# Walking through a nanobody's interface with a four-helix bundle

The starting design is a nanobody modelled against a bacterial four-helix bundle protein. Its CDR3 lies along the target's helices, while CDR1, CDR2 and several framework residues meet helix ends and the adjoining loops. Every structure and outcome here comes from prediction rather than measurement.

Target sequence: MMEIKSFEDLEVWKRAKELAVKIYKLTTTFPKDEIFGTTSQIKRAVLSVPANIAEGFGRYHYLDKAKFYLNARGSLFELKSHLLVAADLKFMDETLTKQLTEDIDQIGIKINNLISATRRRASEQ

Starting binder: QVQLQESGGGLVQAGGSLRLSCAASGSIYSLLNAGWYRQAPGKEREFVATITRDGSTNYADSVKGRFTISRDNAKNTVYLQMNSLKPEDTAVYYCAVLVLLGRSTSALDLYWGQGTQVTVSS

Here is the predicted structure of the unmutated complex.
Amino acid sequence: MMEIKSFEDLEVWKRAKELAVKIYKLTTTFPKDEIFGTTSQIKRAVLSVPANIAEGFGRYHYLDKAKFYLNARGSLFELKSHLLVAADLKFMDETLTKQLTEDIDQIGIKINNLISATRRRASEQ
Amino acid sequence: QVQLQESGGGLVQAGGSLRLSCAASGSIYSLLNAGWYRQAPGKEREFVATITRDGSTNYADSVKGRFTISRDNAKNTVYLQMNSLKPEDTAVYYCAVLVLLGRSTSALDLYWGQGTQVTVSS
């Protein structure tokens, strides 16, 4: 069993960080006139996912932790929405879109598990 | 490992044409989005054109109607046909390709060419 000493040890954080880097590389190929539109919104949402996980990890109280993990999940859903819009705008083809949304969905499962574990800890004496 | 070989740059008079090529080689599962970018001395690198794997294109306003991006997926090669060239088009042109190195998006990465000089004389 791996010992968790930092948010950097959390698999969900590692996966969210990796996604953020891939999304930044992806948006390099988006049209320049989206720099303040779709690109800006995608970058903000994807950075918020690992940031909220890290902040939740740093909170002392489990109810506070859960609030940040819920925010991370919310940002992940926002990201997915923006990517689906980008696909309809033809910034990405169907195959790339499917692969990214599957990766996002897997991260969502991990965030849900983190939320459930955190809520369970909050209810214990 | 992925390598990009750019070619087709050079010196041309205003109103002339050039065709840039960017050939990707190495361990490539799929070549995804690709694009051309340019950097003039003292300026930031700027977007010129992009193309998705299925052929959807986007262009900077300054090049619309003059430049055409295209691709040959069998050769993993991207092209930029530049017509009606202007002195303002003078820059180092870089290709960038988003590459899937395996079946999973965990193997997704962005590669840049070394650049090719385009000089348009008035």

Residues are numbered sequentially along each chain, not by an antibody scheme. Binder N33 hydrogen-bonds to target T29 and the backbone of F91, while binder F47 rests against target P31 and K32. Binder L98, D109 and L110 gather around target K25. Each variant below is compared with the parent, meaning the best design up to that point.

## D54N

Binder D54, in CDR2, lies against target loop residue D93. With asparagine there, predicted association is on par with the parent, which is kept. N54 makes no consistent target contact, suggesting that the original meeting of two acids contributes little overall.

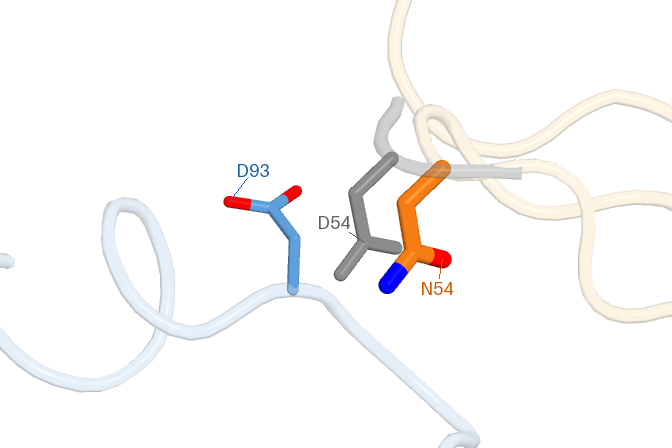
Binder swap D54N beside target D93, with the old side chain gray, the new one orange and the target blue. Each close-up shows one of several predicted models, with close polar atoms joined by dashes; the description keeps to bonds found in a majority of the models.

## T52S and N58S

In CDR2, T52 sits against target F91 and M92, and N58 against target P31. The double variant behaves in the model as a compromised binder. S58 still meets target P31 and binder T105 gains contact with target L100, but S52 only brushes target K90. Lost packing at position 52 is a plausible cause, though this pair alone cannot establish it.

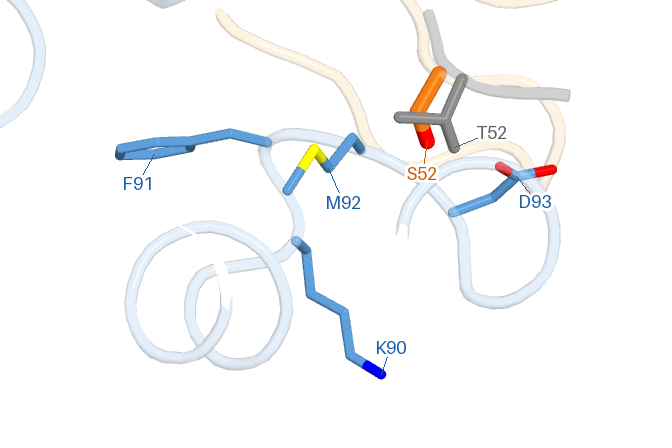
Binder swap T52S with target K90, F91, M92 and D93.

## T52S

Now binder T52 changes alone, losing a methyl group from the side chain that meets target F91 and M92. Judged against the parent, the swap confers greatly diminished predicted binding. S52 merely grazes target K90 and F91, so the methyl probably fills useful space against this loop. The contacts do not explain why the loss is smaller with N58S present.

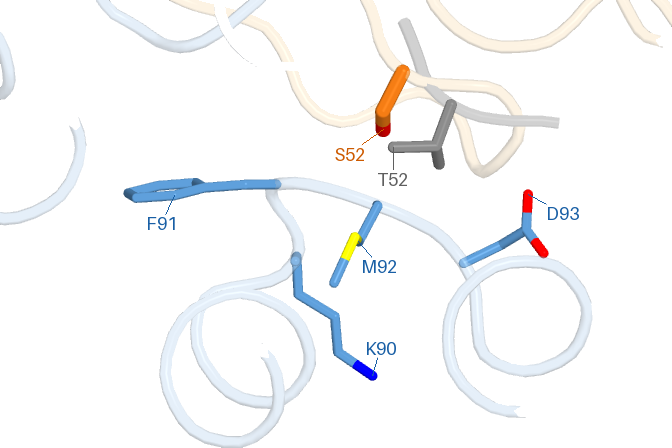
Binder swap T52S beside the target loop from K90 to D93.

## L32Y

Binder L32, in CDR1, touches L96 on a target helix. When it becomes tyrosine, predicted binding improves, and the variant becomes the parent. Y32 covers target T95 as well as L96, and binder L108 also gains contact with that leucine. The broad ring likely covers this stretch of helix more fully.

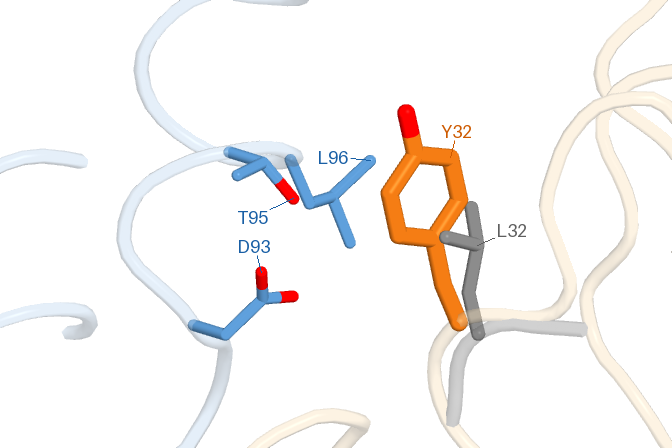
Binder swap L32Y with target D93, T95 and L96.

## L110E

This swap puts glutamate in place of CDR3's L110, which leans on target K25 and T28. It is predicted to leave a far poorer binder than the parent. The model finds no reliable placement, so new contacts cannot be read. An acid near lysine can look attractive, but lysine also has a long nonpolar stem, which leucine probably suits better.

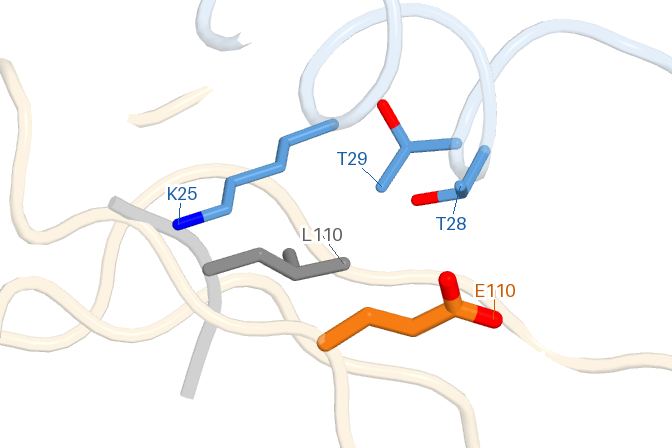
Binder swap L110E with target K25, T28 and T29.

## S56G and L108I

Binder S56 in CDR2 contacts target K90, and binder L108 in CDR3 contacts target K22 and L96. With both swaps, computed association is strongly disfavored relative to the parent. No dependable arrangement emerges. Glycine may loosen its loop, or isoleucine's branch near the backbone may fit poorly, but the effects cannot be separated.

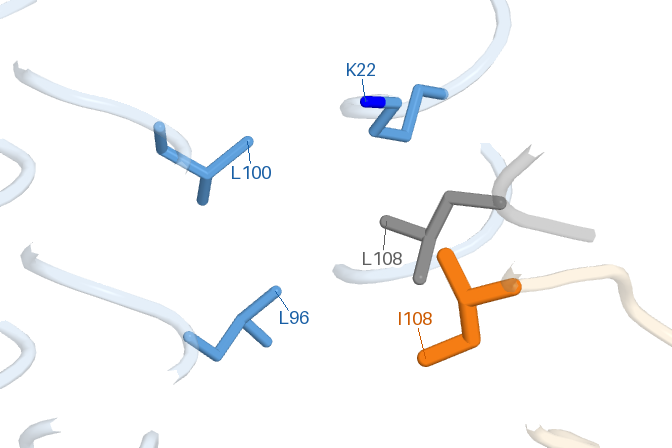
Binder swap L108I with target K22, L96 and L100.

## T105I

In the current parent, CDR3's T105 makes only glancing contact with target K22 and Q99. The isoleucine variant behaves as an improved binder in the prediction and is carried forward with L32Y. I105 settles against target Q99, L100 and D103. A larger, nonpolar side chain seems to fit this helical surface better than threonine.

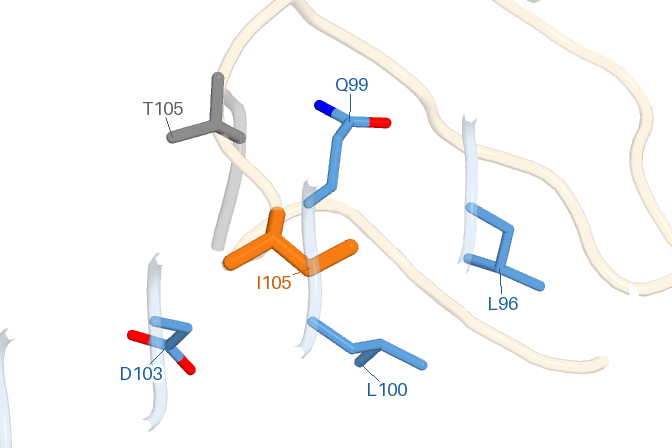
Binder swap T105I with target L96, Q99, L100 and D103.

## R53T

Binder R53, in CDR2, rests against target D93. Judged against the parent, threonine here confers diminished predicted binding. T53 still touches target D93, but binder Y32 no longer does. Arginine's length and positive charge may suit this acidic spot, although no salt bridge is modelled.

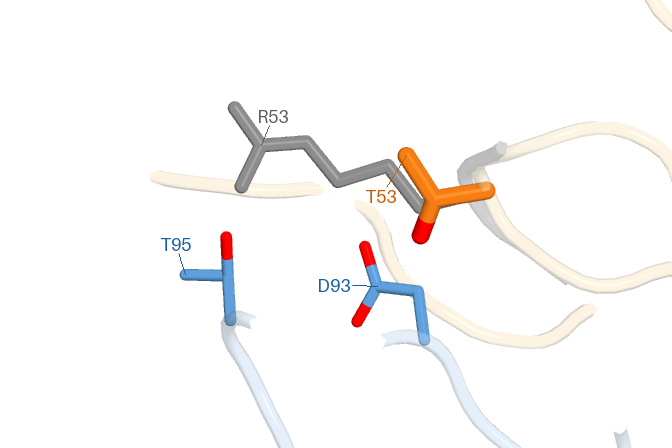
Binder swap R53T with target D93 and T95.

## N33R

Arginine replaces CDR1's N33, which lies against target T29 and hydrogen-bonds to it and to the backbone of target F91. Predicted binding worsens sharply. The complex has no trustworthy geometry. Asparagine's short amide links two target segments, and arginine is probably too long to do the same.

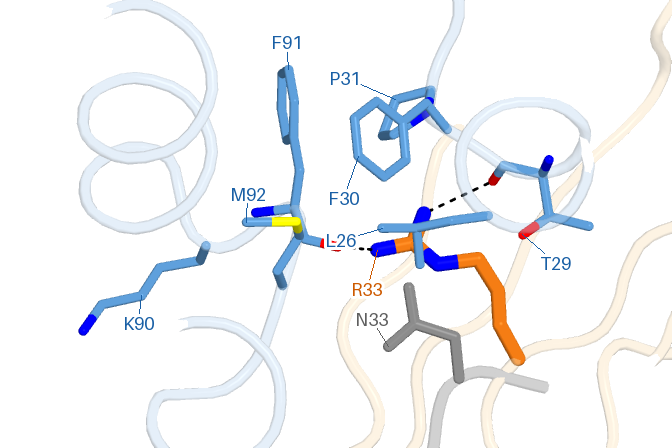
Binder swap N33R among target residues including T29, F30, F91 and M92.

## D54K and I105T

Binder D54, next to target D93, becomes lysine, while binder I105, against target Q99, L100 and D103, returns to threonine. Together they are predicted to leave a much poorer binder than the parent.

K54 forms a salt bridge with target E94 and a backbone hydrogen bond to target D93, and T105 hydrogen-bonds to target K22 and D103. However, position 105 loses target L100, binder Y32 and R53 lose target D93, and binder T52 loses target F91. The added polar bonds apparently fail to repay the lost packing. Undoing T105I likely accounts for some of the drop, while the share due to D54K is uncertain.

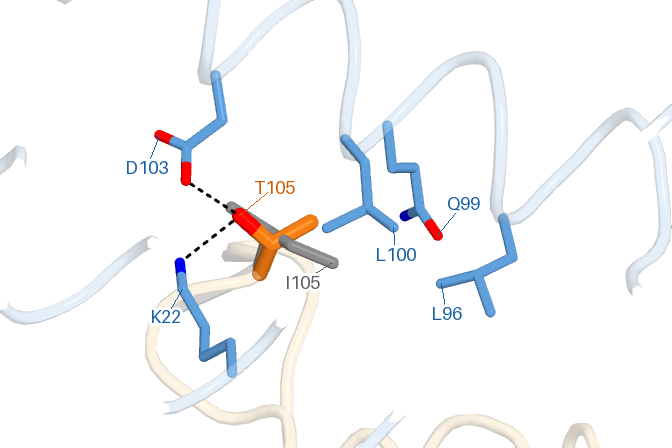
Binder swap I105T with target K22, L96, Q99, L100 and D103.

## R53N and L100N

Asparagine replaces both binder R53, which meets target D93, and binder L100, a CDR3 residue that skims target Q99. Modelled association is heavily disfavored relative to the parent. The binder cannot be placed with confidence. The result fits a preference for arginine at 53, but losing a leucine that may support CDR3 could also matter.

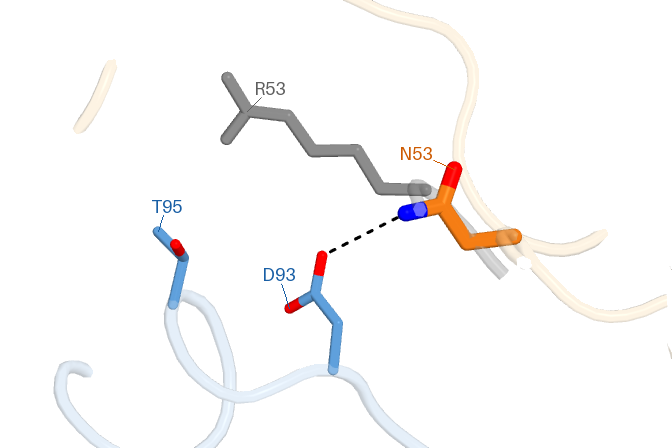
Binder swap R53N with target D93 and T95.

## R103G

Binder R103, in CDR3, hydrogen-bonds through its backbone to target Q99. The glycine variant is computed to be equivalent to the parent, so arginine stays. G103 retains only a faint contact with target Q99, suggesting that neither the side chain nor that bond is essential.

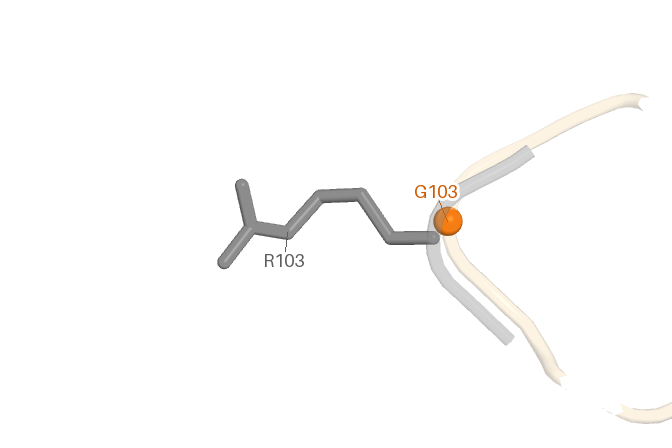
Binder swap R103G, with no target residue near enough to draw.

## R53H

Here histidine replaces binder R53 beside target D93. Compared with the parent, it confers far weaker predicted binding. H53 still meets target D93, but the binder shifts position. Binder Y32 gains hydrogen bonds to target D93 while losing its contact with T95 and its bond to Q99. Binder I105 gains target L96, and binder N33 loses its bond to the backbone of target F91. Arginine may therefore help seat the whole interface.

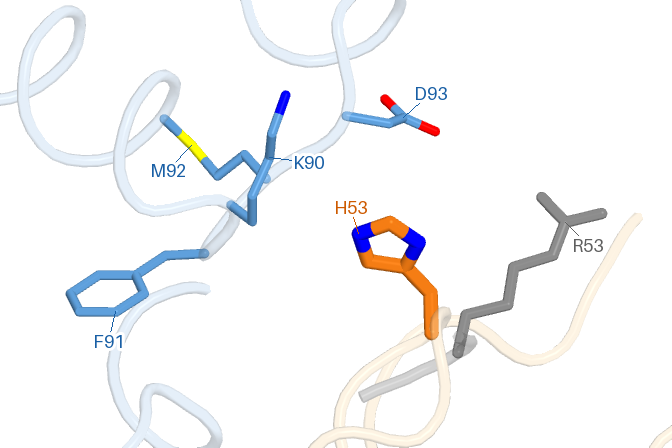
Binder swap R53H with target K90, F91, M92 and D93, the old binder overlaid on the new pose.

## S56R and D109Y

Binder S56 lightly touches target K90, and CDR3's D109 forms a salt bridge with target K25. With both swapped, predicted binding worsens greatly. R56 lies along target K90 and hydrogen-bonds to the backbones of target A87 and M92, whereas Y109 scarcely reaches target K25. The lost charge pair is a likely cause, though neither swap is tested alone.

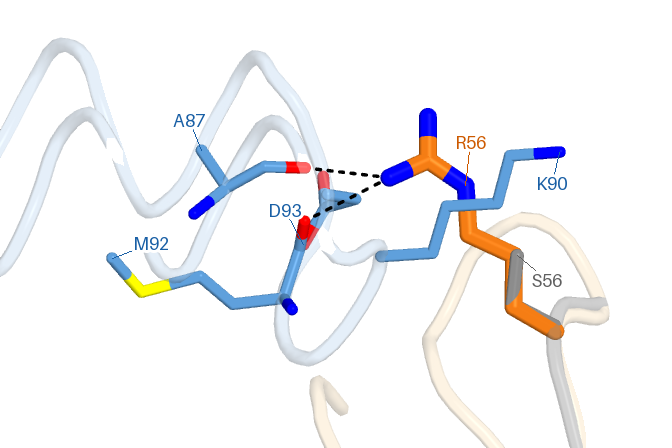
Binder swap S56R with target A87, K90, M92 and D93.

## S106D and A107D

Two CDR3 residues become aspartate: S106, which brushes target K22, and A107, which has no lasting target contact. The pair is predicted to make a better binder than the parent and is kept. D106 forms a salt bridge with target K22, despite sitting near the like charges of target E18 and D103. D107 still has no regular partner. The bridge is the likeliest explanation, but no variant isolates it.

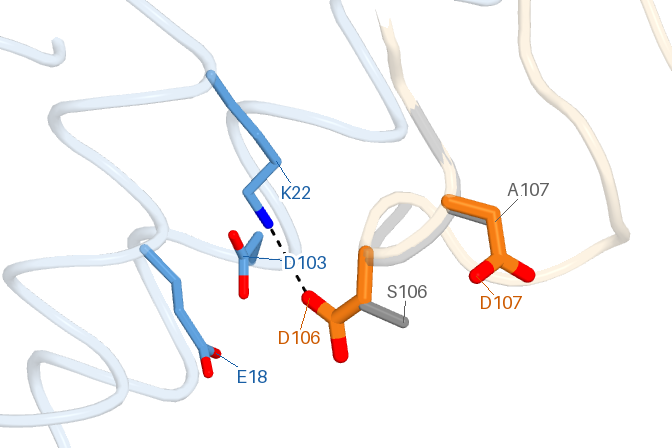
Binder swaps S106D and A107D with target E18, K22 and D103.

## What this target wants from a binder

The best design carries L32Y, T105I, S106D and A107D. It is predicted to bind far better than the start, with a confidently modelled interface.

Final binder: QVQLQESGGGLVQAGGSLRLSCAASGSIYSLYNAGWYRQAPGKEREFVATITRDGSTNYADSVKGRFTISRDNAKNTVYLQMNSLKPEDTAVYYCAVLVLLGRSIDDLDLYWGQGTQVTVSS

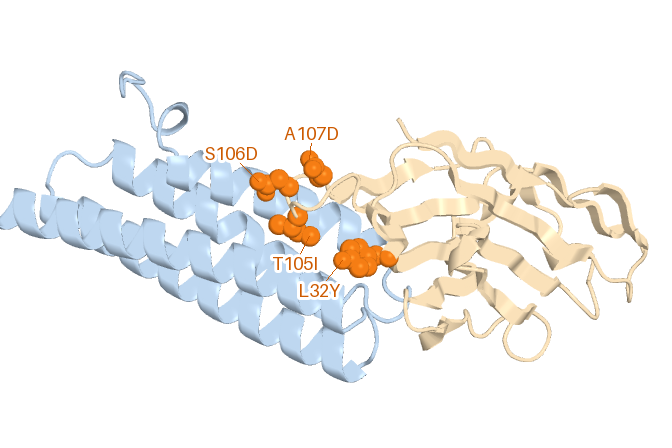
The final complex, with the target pale blue, the binder pale orange and side chains that differ from the start as orange spheres.

Along the target helix from T95 to D103, the predictions favor substantial packing, supplied by binder tyrosine at 32 and isoleucine at 105. At target K22 and K25, the favored design pairs each lysine with an acid and a leucine: binder D106 and L108 for the first, D109 and L110 for the second. Around target T29 and the F91 to D93 loop, the predictions prefer the binder's short amide at 33, threonine at 52 and arginine at 53.

Binder positions 54 and 103 tolerate asparagine and glycine respectively, without predicted gain. The predictions argue against trimming 52 to serine, shortening 53, or placing arginine at 33 or glutamate at 110. They also disfavor variants that gain hydrogen bonds while giving up established packing or the salt bridge to target K25.